The target is the FDX-ACB domain of the phenylalanine–tRNA ligase beta subunit from Sulfurimonas denitrificans. The site spans a stretch of β-sheet, a neighbouring helix and adjoining loops.

Target sequence: SKYQASFRDLSIVMPQEMAYEKIKNVIDASSTKELVRFYVVDKYSDKSLGENMSLSIRFVLQSFDKTLEEEEITNAMNTILEALKNQLGVGIR

Starting design, a 71-residue minibinder: SAERREAERLLAAAERGEVTELRPGSDGRSVFLTLRDQPDEPPFVDERDAPEEVWERLRRLIAEHGYYRRR

Backbone model:
């Protein structure tokens, strides 16, 4: 695309035993048209998280026919966030 | 499993010289691999998802060579 991409990061708190594939499948199934790709940027673990871990994911949002407005980006990210919370019960930071 | 096959694929790529960097994850049990042809979006191997022999081999590569550098 010739229009600039926007980047957004989410940190997800989830059980250590939860497979990343579950996270990926929920995001893929959200059918968010503005989302062109996403990938893990780090995995974090600490005693303060107990049996949980933190997964930081970068989302790349873009349109083929315009530069996305902030509201459109926010709406797309909220769609993804709600899908993760509703389907997997994960915490979002 | 798909995660097991991915770990094997990534180790093979590292052994073929297609990985320019091996970086430990902040969870203490993952390795992120920078691929020569995809440097922006490094995949990772989690110890829990990898066959033991694959994980041990990755650890050995880090210990013996540090990280791979771009060529």
């Amino acid at each position: 695309s010739k229009y600039q991409a926007s980047f957004r990061d989410l940190s997800i708190v989830m059980p250590q035993e939860m497979a990343y594939e579950k996270i990926k499948n929920v995001i893929d199934a959200s059918s968010t048209k503005e989302l062109v790709r996403f990938y893990v940027v780090d995995k974090y673990s600490d005693k303060s998280l107990g049996e949980n871990m933190s997964l930081s994911i970068r989302f790349v949002l873009q349109s083929f026919d315009k530069t996305l407005e902030e509201e459109e980006i926010t709406n797309a990210m909220n769609t993804i966030l709600e899908a993760l919370k509703n389907q997997l019960g994960v915490g979002i930071r | 499993s798909a995660e097991r096959r991915e770990a094997e694929r990534l180790l093979a790529a590292a052994e073929r010289g297609e990985v320019t960097e091996l970086r430990p994850g902040s969870d203490g049990r993952s390795v992120f691999l920078t691929l020569r042809d995809q440097p922006d979006e490094p995949p990772f191997v989690d110890e829990r998802d990898a066959p033991e022999e694959v994980w041990e081999r990755l650890r050995r590569l880090i210990a013996e060579h540090g990280y791979y550098r771009r060529r």

On the target, the site includes strand residues Arg37, Tyr39 through Tyr44, Met53 and Leu55; helix residues Tyr20, Glu21 and Lys24; and loop residues Gln16 through Ala19 and Ser45. All structures and effects described here come from computational prediction, and none is measured.

## Step 1: position 26

Mutating binder loop residue serine 26 to glutamine has a neutral predicted effect. Neither version is placed reliably on the target, so contacts cannot be compared. The starting design remains the running best.

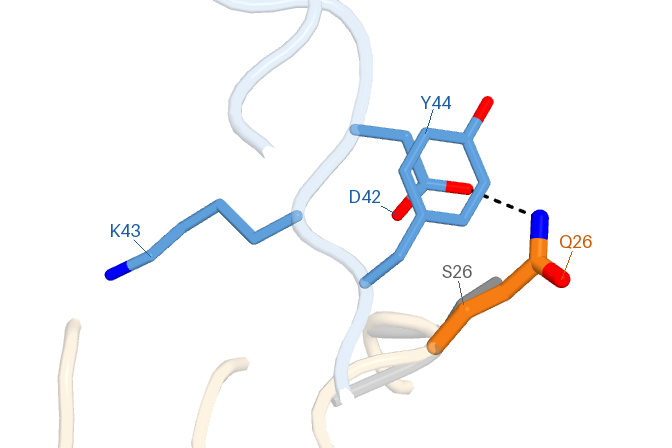
Serine 26 to glutamine, with the old side chain gray, the new one orange, and target Asp42, Lys43 and Tyr44 blue. These views use one predicted model apiece and draw its polar contacts as dashes; the description keeps to bonds found in a majority of the models.

## Step 2: position 25

Glycine 25 to histidine, in the same loop, is predicted to be damaging and is dropped. The loop may need glycine's backbone freedom, but there are no dependable contacts to support this.

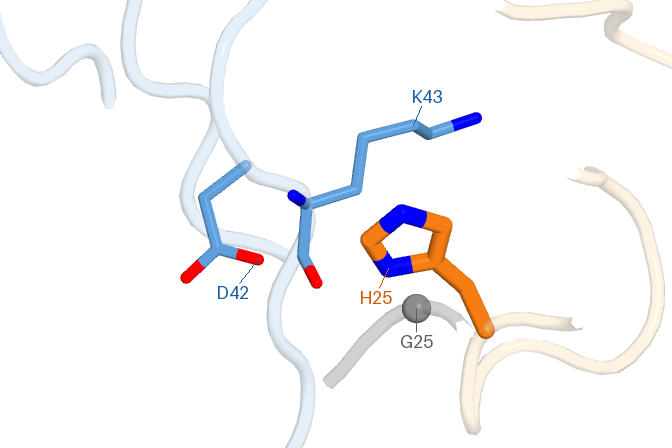
Glycine 25 to histidine, with target Asp42 and Lys43.

## Step 3: position 32

With phenylalanine 32 to leucine in its second strand, the binder is predicted to bind more weakly. Leucine offers less nonpolar surface, though the docking is too uncertain to establish a cause. Phenylalanine stays.

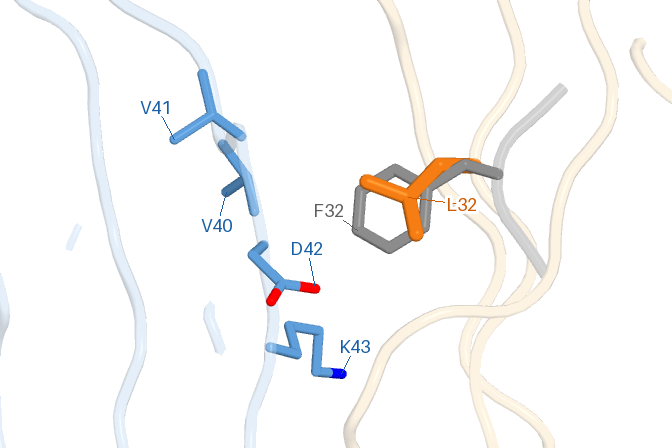
Phenylalanine 32 to leucine, with target Val40 through Lys43.

## Step 4: positions 27, 32 and 41

Aspartate 27 to tryptophan, phenylalanine 32 to glutamate and glutamate 41 to methionine together have a negative predicted effect. They alter charges in the binder's loop, second strand and third strand, respectively. Placement remains unresolved, no single mutation can be blamed, and none is kept.

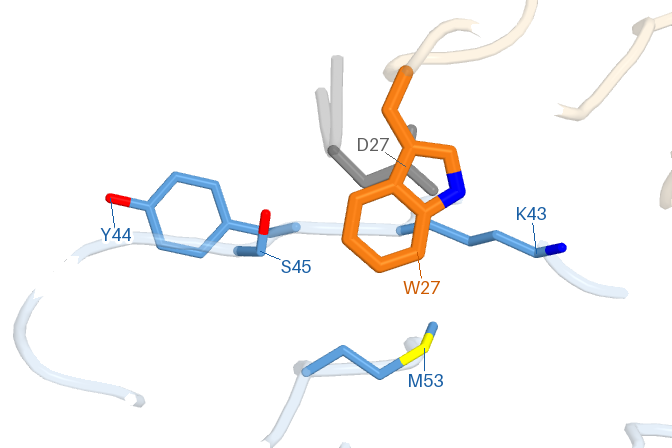
Aspartate 27 to tryptophan, with target Lys43, Tyr44, Ser45 and Met53.

## Step 5: position 27

Aspartate 27 to serine is predicted to be damaging. It removes a negative charge from the loop, but neither version has trustworthy contacts to explain the loss. The starting design is retained.

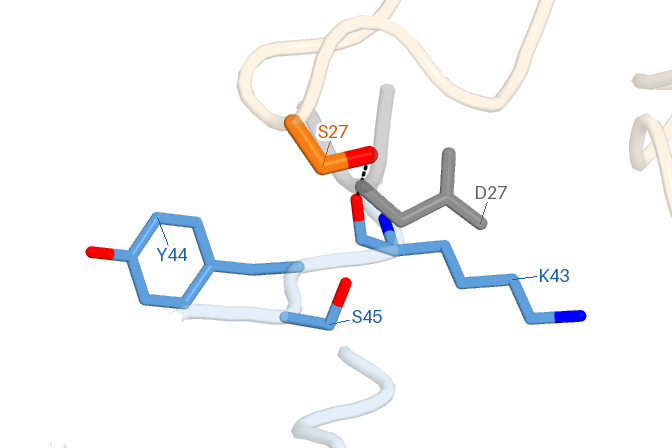
Aspartate 27 to serine, with target Lys43, Tyr44 and Ser45.

## Step 6: position 42

For proline 42 to threonine, in the binder's third strand, the predicted effect is positive. The previously unsettled binder now has a defined position, with Thr42 hydrogen bonding to the backbone of target Val40. Threonine favors strands and supplies a hydroxyl and a backbone NH that proline lacks, which probably suits the target's exposed backbone. This variant becomes the running best.

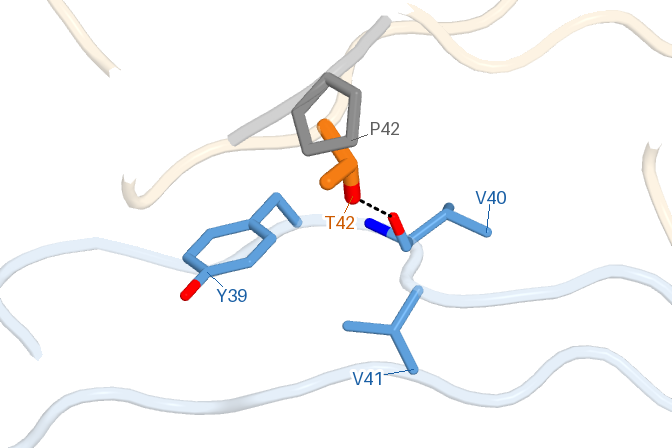
Proline 42 to threonine, with target Tyr39, Val40 and Val41.

## Step 7: position 27

Aspartate 27 to threonine is predicted to be highly damaging and is discarded. Binder Asp27 forms a salt bridge and a backbone-to-backbone hydrogen bond with target Lys43, and lies against that lysine and Tyr44. The variant has no reliable placement, possibly because neutral threonine cannot replace the charge pairing.

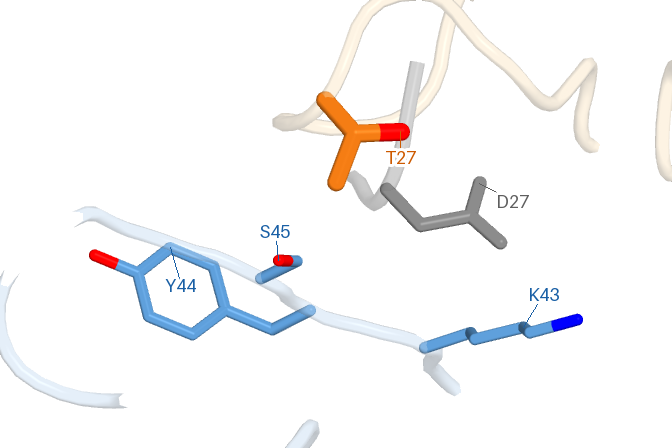
Aspartate 27 to threonine, with target Lys43, Tyr44 and Ser45.

## Step 8: position 29

The loop mutation arginine 29 to aspartate has a strongly negative predicted effect and is not kept. Binder Arg29 only grazes target Gln16, Ser45 and Met53, which hardly explains why docking becomes uncertain. Repulsion between the new aspartate and binder Asp27 is one possibility.

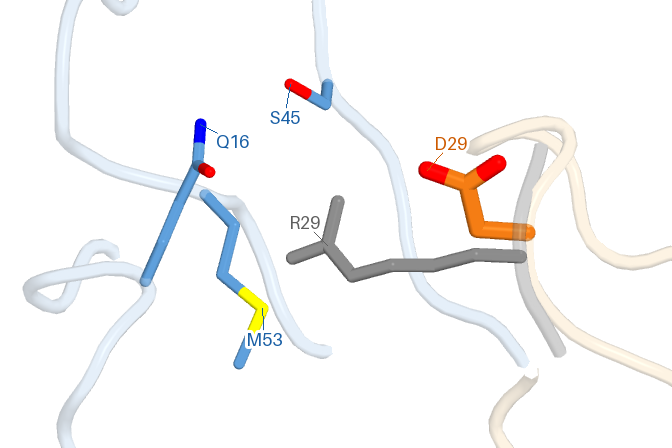
Arginine 29 to aspartate, with target Gln16, Ser45 and Met53.

## Step 9: position 26

With serine 26 to tryptophan, the design is predicted to bind much more weakly. Binder Ser26 hydrogen bonds with target Asp42 and the Lys43 backbone while resting against Tyr44. A bulky indole probably cannot fit there, and the variant finds no clear position. Serine stays.

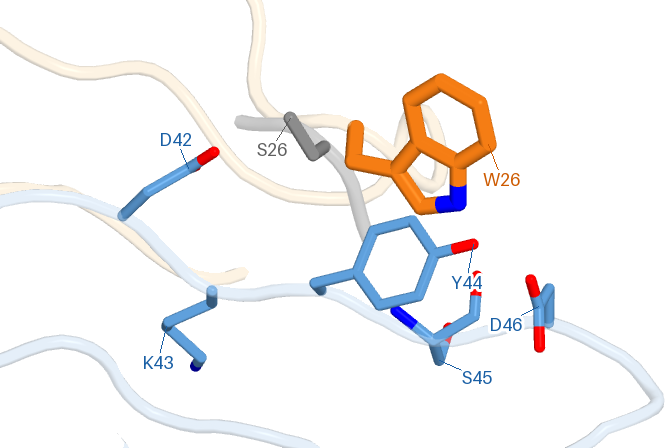
Serine 26 to tryptophan, overlaid on the earlier pose, with target Asp42 through Asp46.

## Step 10: position 32

Phenylalanine 32 to tryptophan is predicted to be severely damaging and is rejected. Binder Phe32 lies across the target strand from Val40 to Lys43, whereas the variant cannot be placed reliably. Alongside the leucine result, this suggests that a phenyl ring best matches the available space.

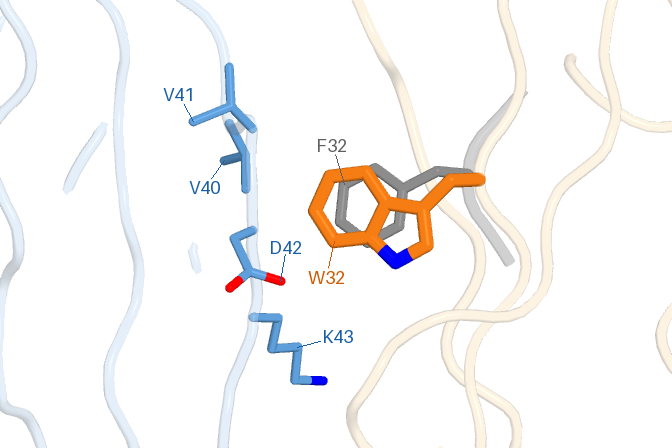
Phenylalanine 32 to tryptophan, with target Val40 through Lys43.

## Step 11: positions 27, 29 and 43

Combining aspartate 27 to threonine, arginine 29 to aspartate and proline 43 to glutamine is predicted to be advantageous, and all three enter the running best. Binder Thr27 exchanges aspartate's contacts with target Lys43 and Tyr44 for a hydrogen bond to the Ser45 backbone. Binder Asp29, replacing the loosely engaged arginine, takes over the salt bridge to target Lys43. Gln43, in the binder's third strand, makes no lasting target contact.

Elsewhere, binder Ser30 meets target Lys43 and binder Asp40 engages target Arg37, while binder Ser26 and Phe32 lose some contacts. The loop mutations, each damaging alone, may compensate for one another by relocating the negative charge. The contribution of Gln43 is not isolated.

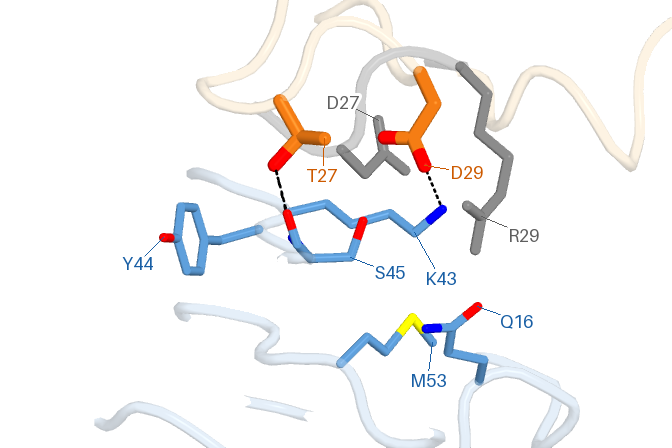
Aspartate 27 to threonine and arginine 29 to aspartate, with target Gln16, Lys43, Tyr44, Ser45 and Met53.

## Step 12: position 26

The predicted effect of serine 26 to glutamine on this background is strongly negative, so serine is retained. Glutamine keeps the backbone hydrogen bond to target Asp42 but loses serine's side-chain bond to it. Binder Gln26 and Thr27 gain packing against target Tyr44, and Thr27 against Ser45, while binder Asp46 loses its packing against target Lys43. The gains apparently fail to offset the losses.

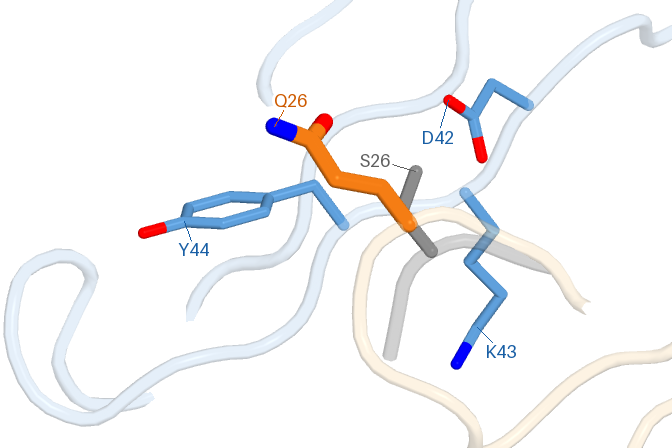
Serine 26 to glutamine, with target Asp42, Lys43 and Tyr44.

## Step 13: position 46

Aspartate 46 to leucine, in the binder's third strand, is predicted to be very damaging and is dropped. The aspartate sits against target Lys43 and forms a salt bridge with it. Leucine cannot supply that polar interaction, which may be why the docking loses definition.

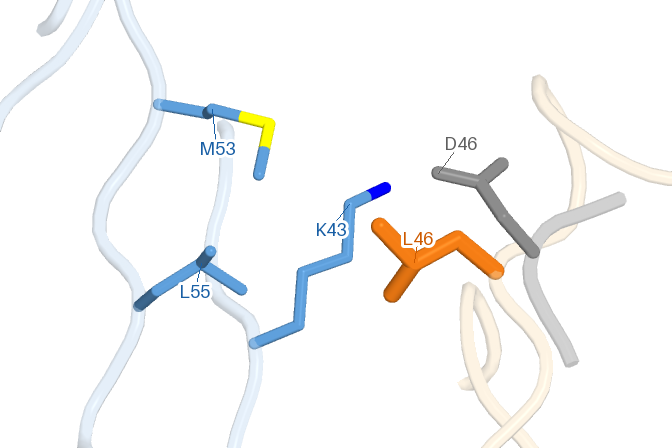
Aspartate 46 to leucine, with target Lys43, Met53 and Leu55.

## Step 14: position 23

With arginine 23 to methionine in its first strand, the binder is predicted to bind much more tightly and becomes the running best. Arg23 hydrogen bonds to the backbone of target Val41, whereas Met23 has no persistent target contact.

The gains appear elsewhere: binder Ser1 and Glu3 hydrogen bond to target Glu21, and Glu3 settles against target Tyr20. Meanwhile, binder Ser26 and Thr27 lose their hydrogen bonds to target Asp42 and Ser45, respectively. The benefit therefore seems indirect, perhaps from a shift that lets the binder's N-terminus reach the target helix.

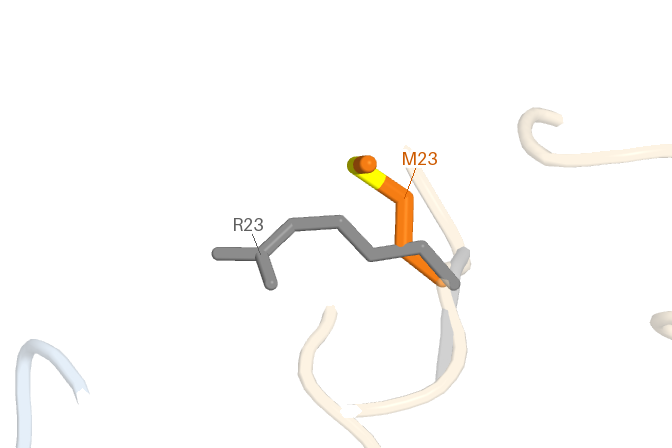
Arginine 23 to methionine, with the old binder overlaid on the new pose and no target residue near enough to draw.

## Step 15: position 44

Phenylalanine 44 to tryptophan has a large negative predicted effect and is discarded. From the binder's third strand, Phe44 nestles against target Tyr20, Val40 and Lys43, linking helix and sheet. The larger ring probably crowds this junction, and the variant has no dependable placement.

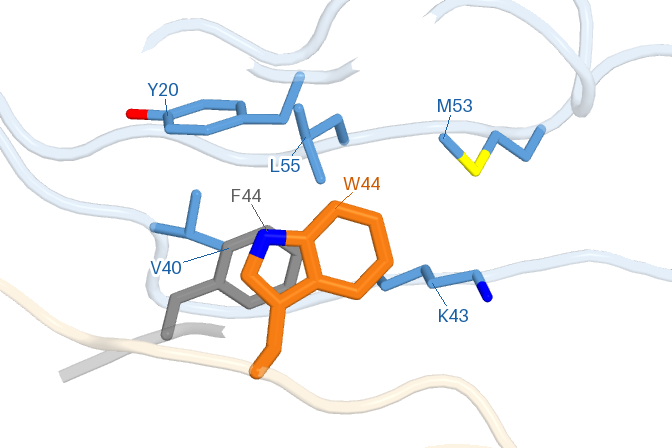
Phenylalanine 44 to tryptophan, with target Tyr20, Val40, Lys43, Met53 and Leu55.

## Step 16: position 46

Aspartate 46 to glutamate is predicted to be highly damaging. In the running best, binder Asp46 now rests against target Tyr20 and hydrogen bonds to its backbone. Glutamate preserves the charge yet leaves the docking unresolved, suggesting that side-chain length matters too. Aspartate stays.

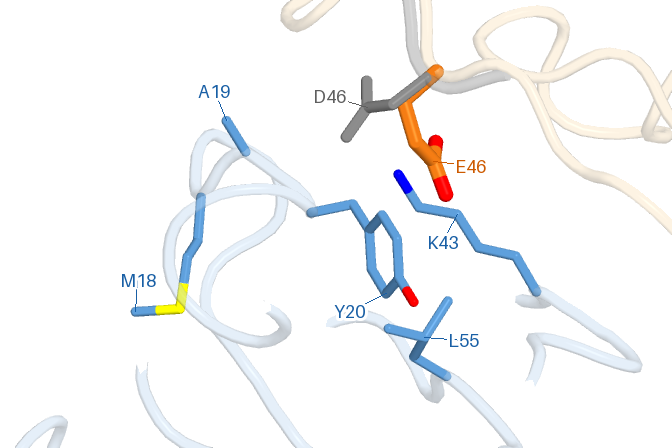
Aspartate 46 to glutamate, overlaid on the earlier pose, with target Met18, Ala19, Tyr20, Lys43 and Leu55.

## Step 17: positions 1, 41 and 48

A variant carrying serine 1 to tyrosine, glutamate 41 to isoleucine and arginine 48 to phenylalanine is predicted to bind far more weakly and is not adopted. Binder Ser1 hydrogen bonds to target Glu21, while binder Glu41 forms a salt bridge with target Arg37 and leans on Tyr39. Binder Arg48 hydrogen bonds to the backbones of target Gln16 and Glu17, although it lies near the like charge of Lys43. Losing these polar contacts plausibly explains the variant's uncertain placement, but the individual effects cannot be separated.

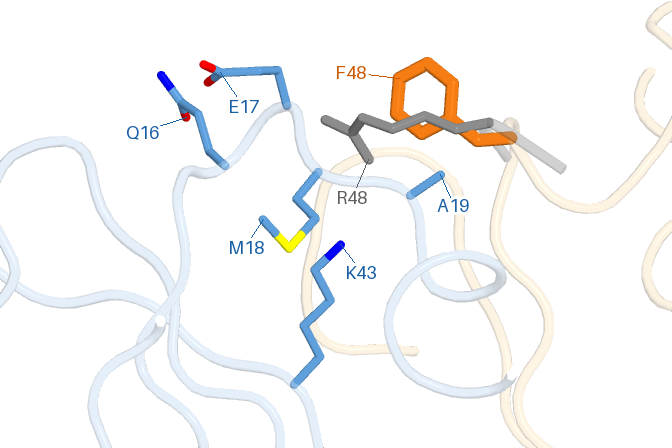
Arginine 48 to phenylalanine, overlaid on the earlier pose, with target Gln16 through Ala19 and Lys43.

## Step 18: position 26

Serine 26 to glutamine, on the background containing Met23, is predicted to be advantageous and is kept. Serine hydrogen bonds to the backbone of target Lys43, whereas glutamine reaches that of Ser45. Unlike in step 12, there is no bond to target Asp42 left to lose, which may let the longer side chain pay off.

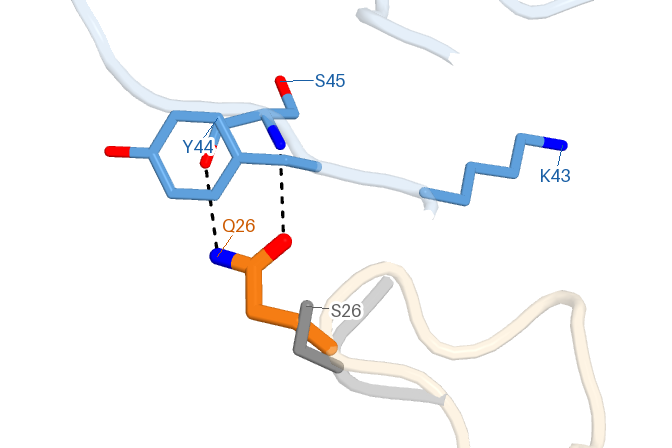
Serine 26 to glutamine, with target Lys43, Tyr44 and Ser45.

## The overall best design

The step 18 design carries Met23, Gln26, Thr27, Asp29, Thr42 and Gln43. It is predicted to bind much more tightly than the start, with a confidently modelled interface.

Final sequence: SAERREAERLLAAAERGEVTELMPGQTGDSVFLTLRDQPDETQFVDERDAPEEVWERLRRLIAEHGYYRRR

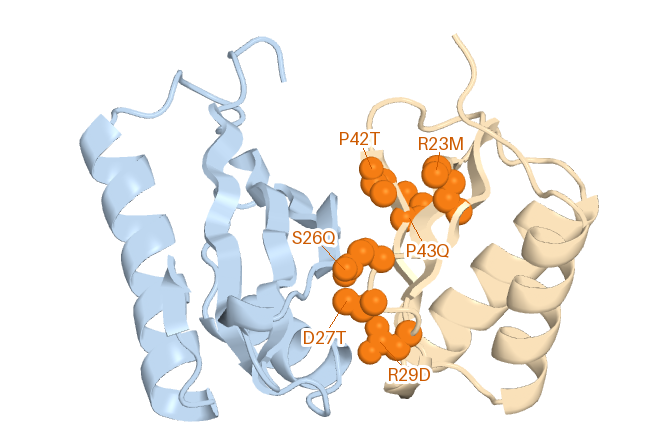
The final complex, with the target pale blue, the binder pale orange, and side chains that differ from the start as orange spheres.

## What the target wants from a binder

The predictions favor phenylalanine at binder positions 32 and 44, covering target Val40 through Lys43 and Tyr20. Around this core they favor an acidic loop partner for target Lys43, here binder Asp29, and a short aspartate at position 46 to meet the target Tyr20 backbone. Binder Ser1, Glu41 and Arg48, tested only together, supply polar contacts at the rim, and Glu3 lies against the target helix.

Threonine is preferred to proline at binder position 42, and methionine to arginine at 23, although neither contacts the target steadily in the final model. Position 26 suits a hydrogen-bonding side chain whose best length depends on how the loop sits.

The predictions argue against tryptophan at binder positions 26, 32 and 44, leucine at 32, histidine at 25, and leucine or glutamate at 46. They also disfavor removing the loop's acidic partner for target Lys43 without supplying another.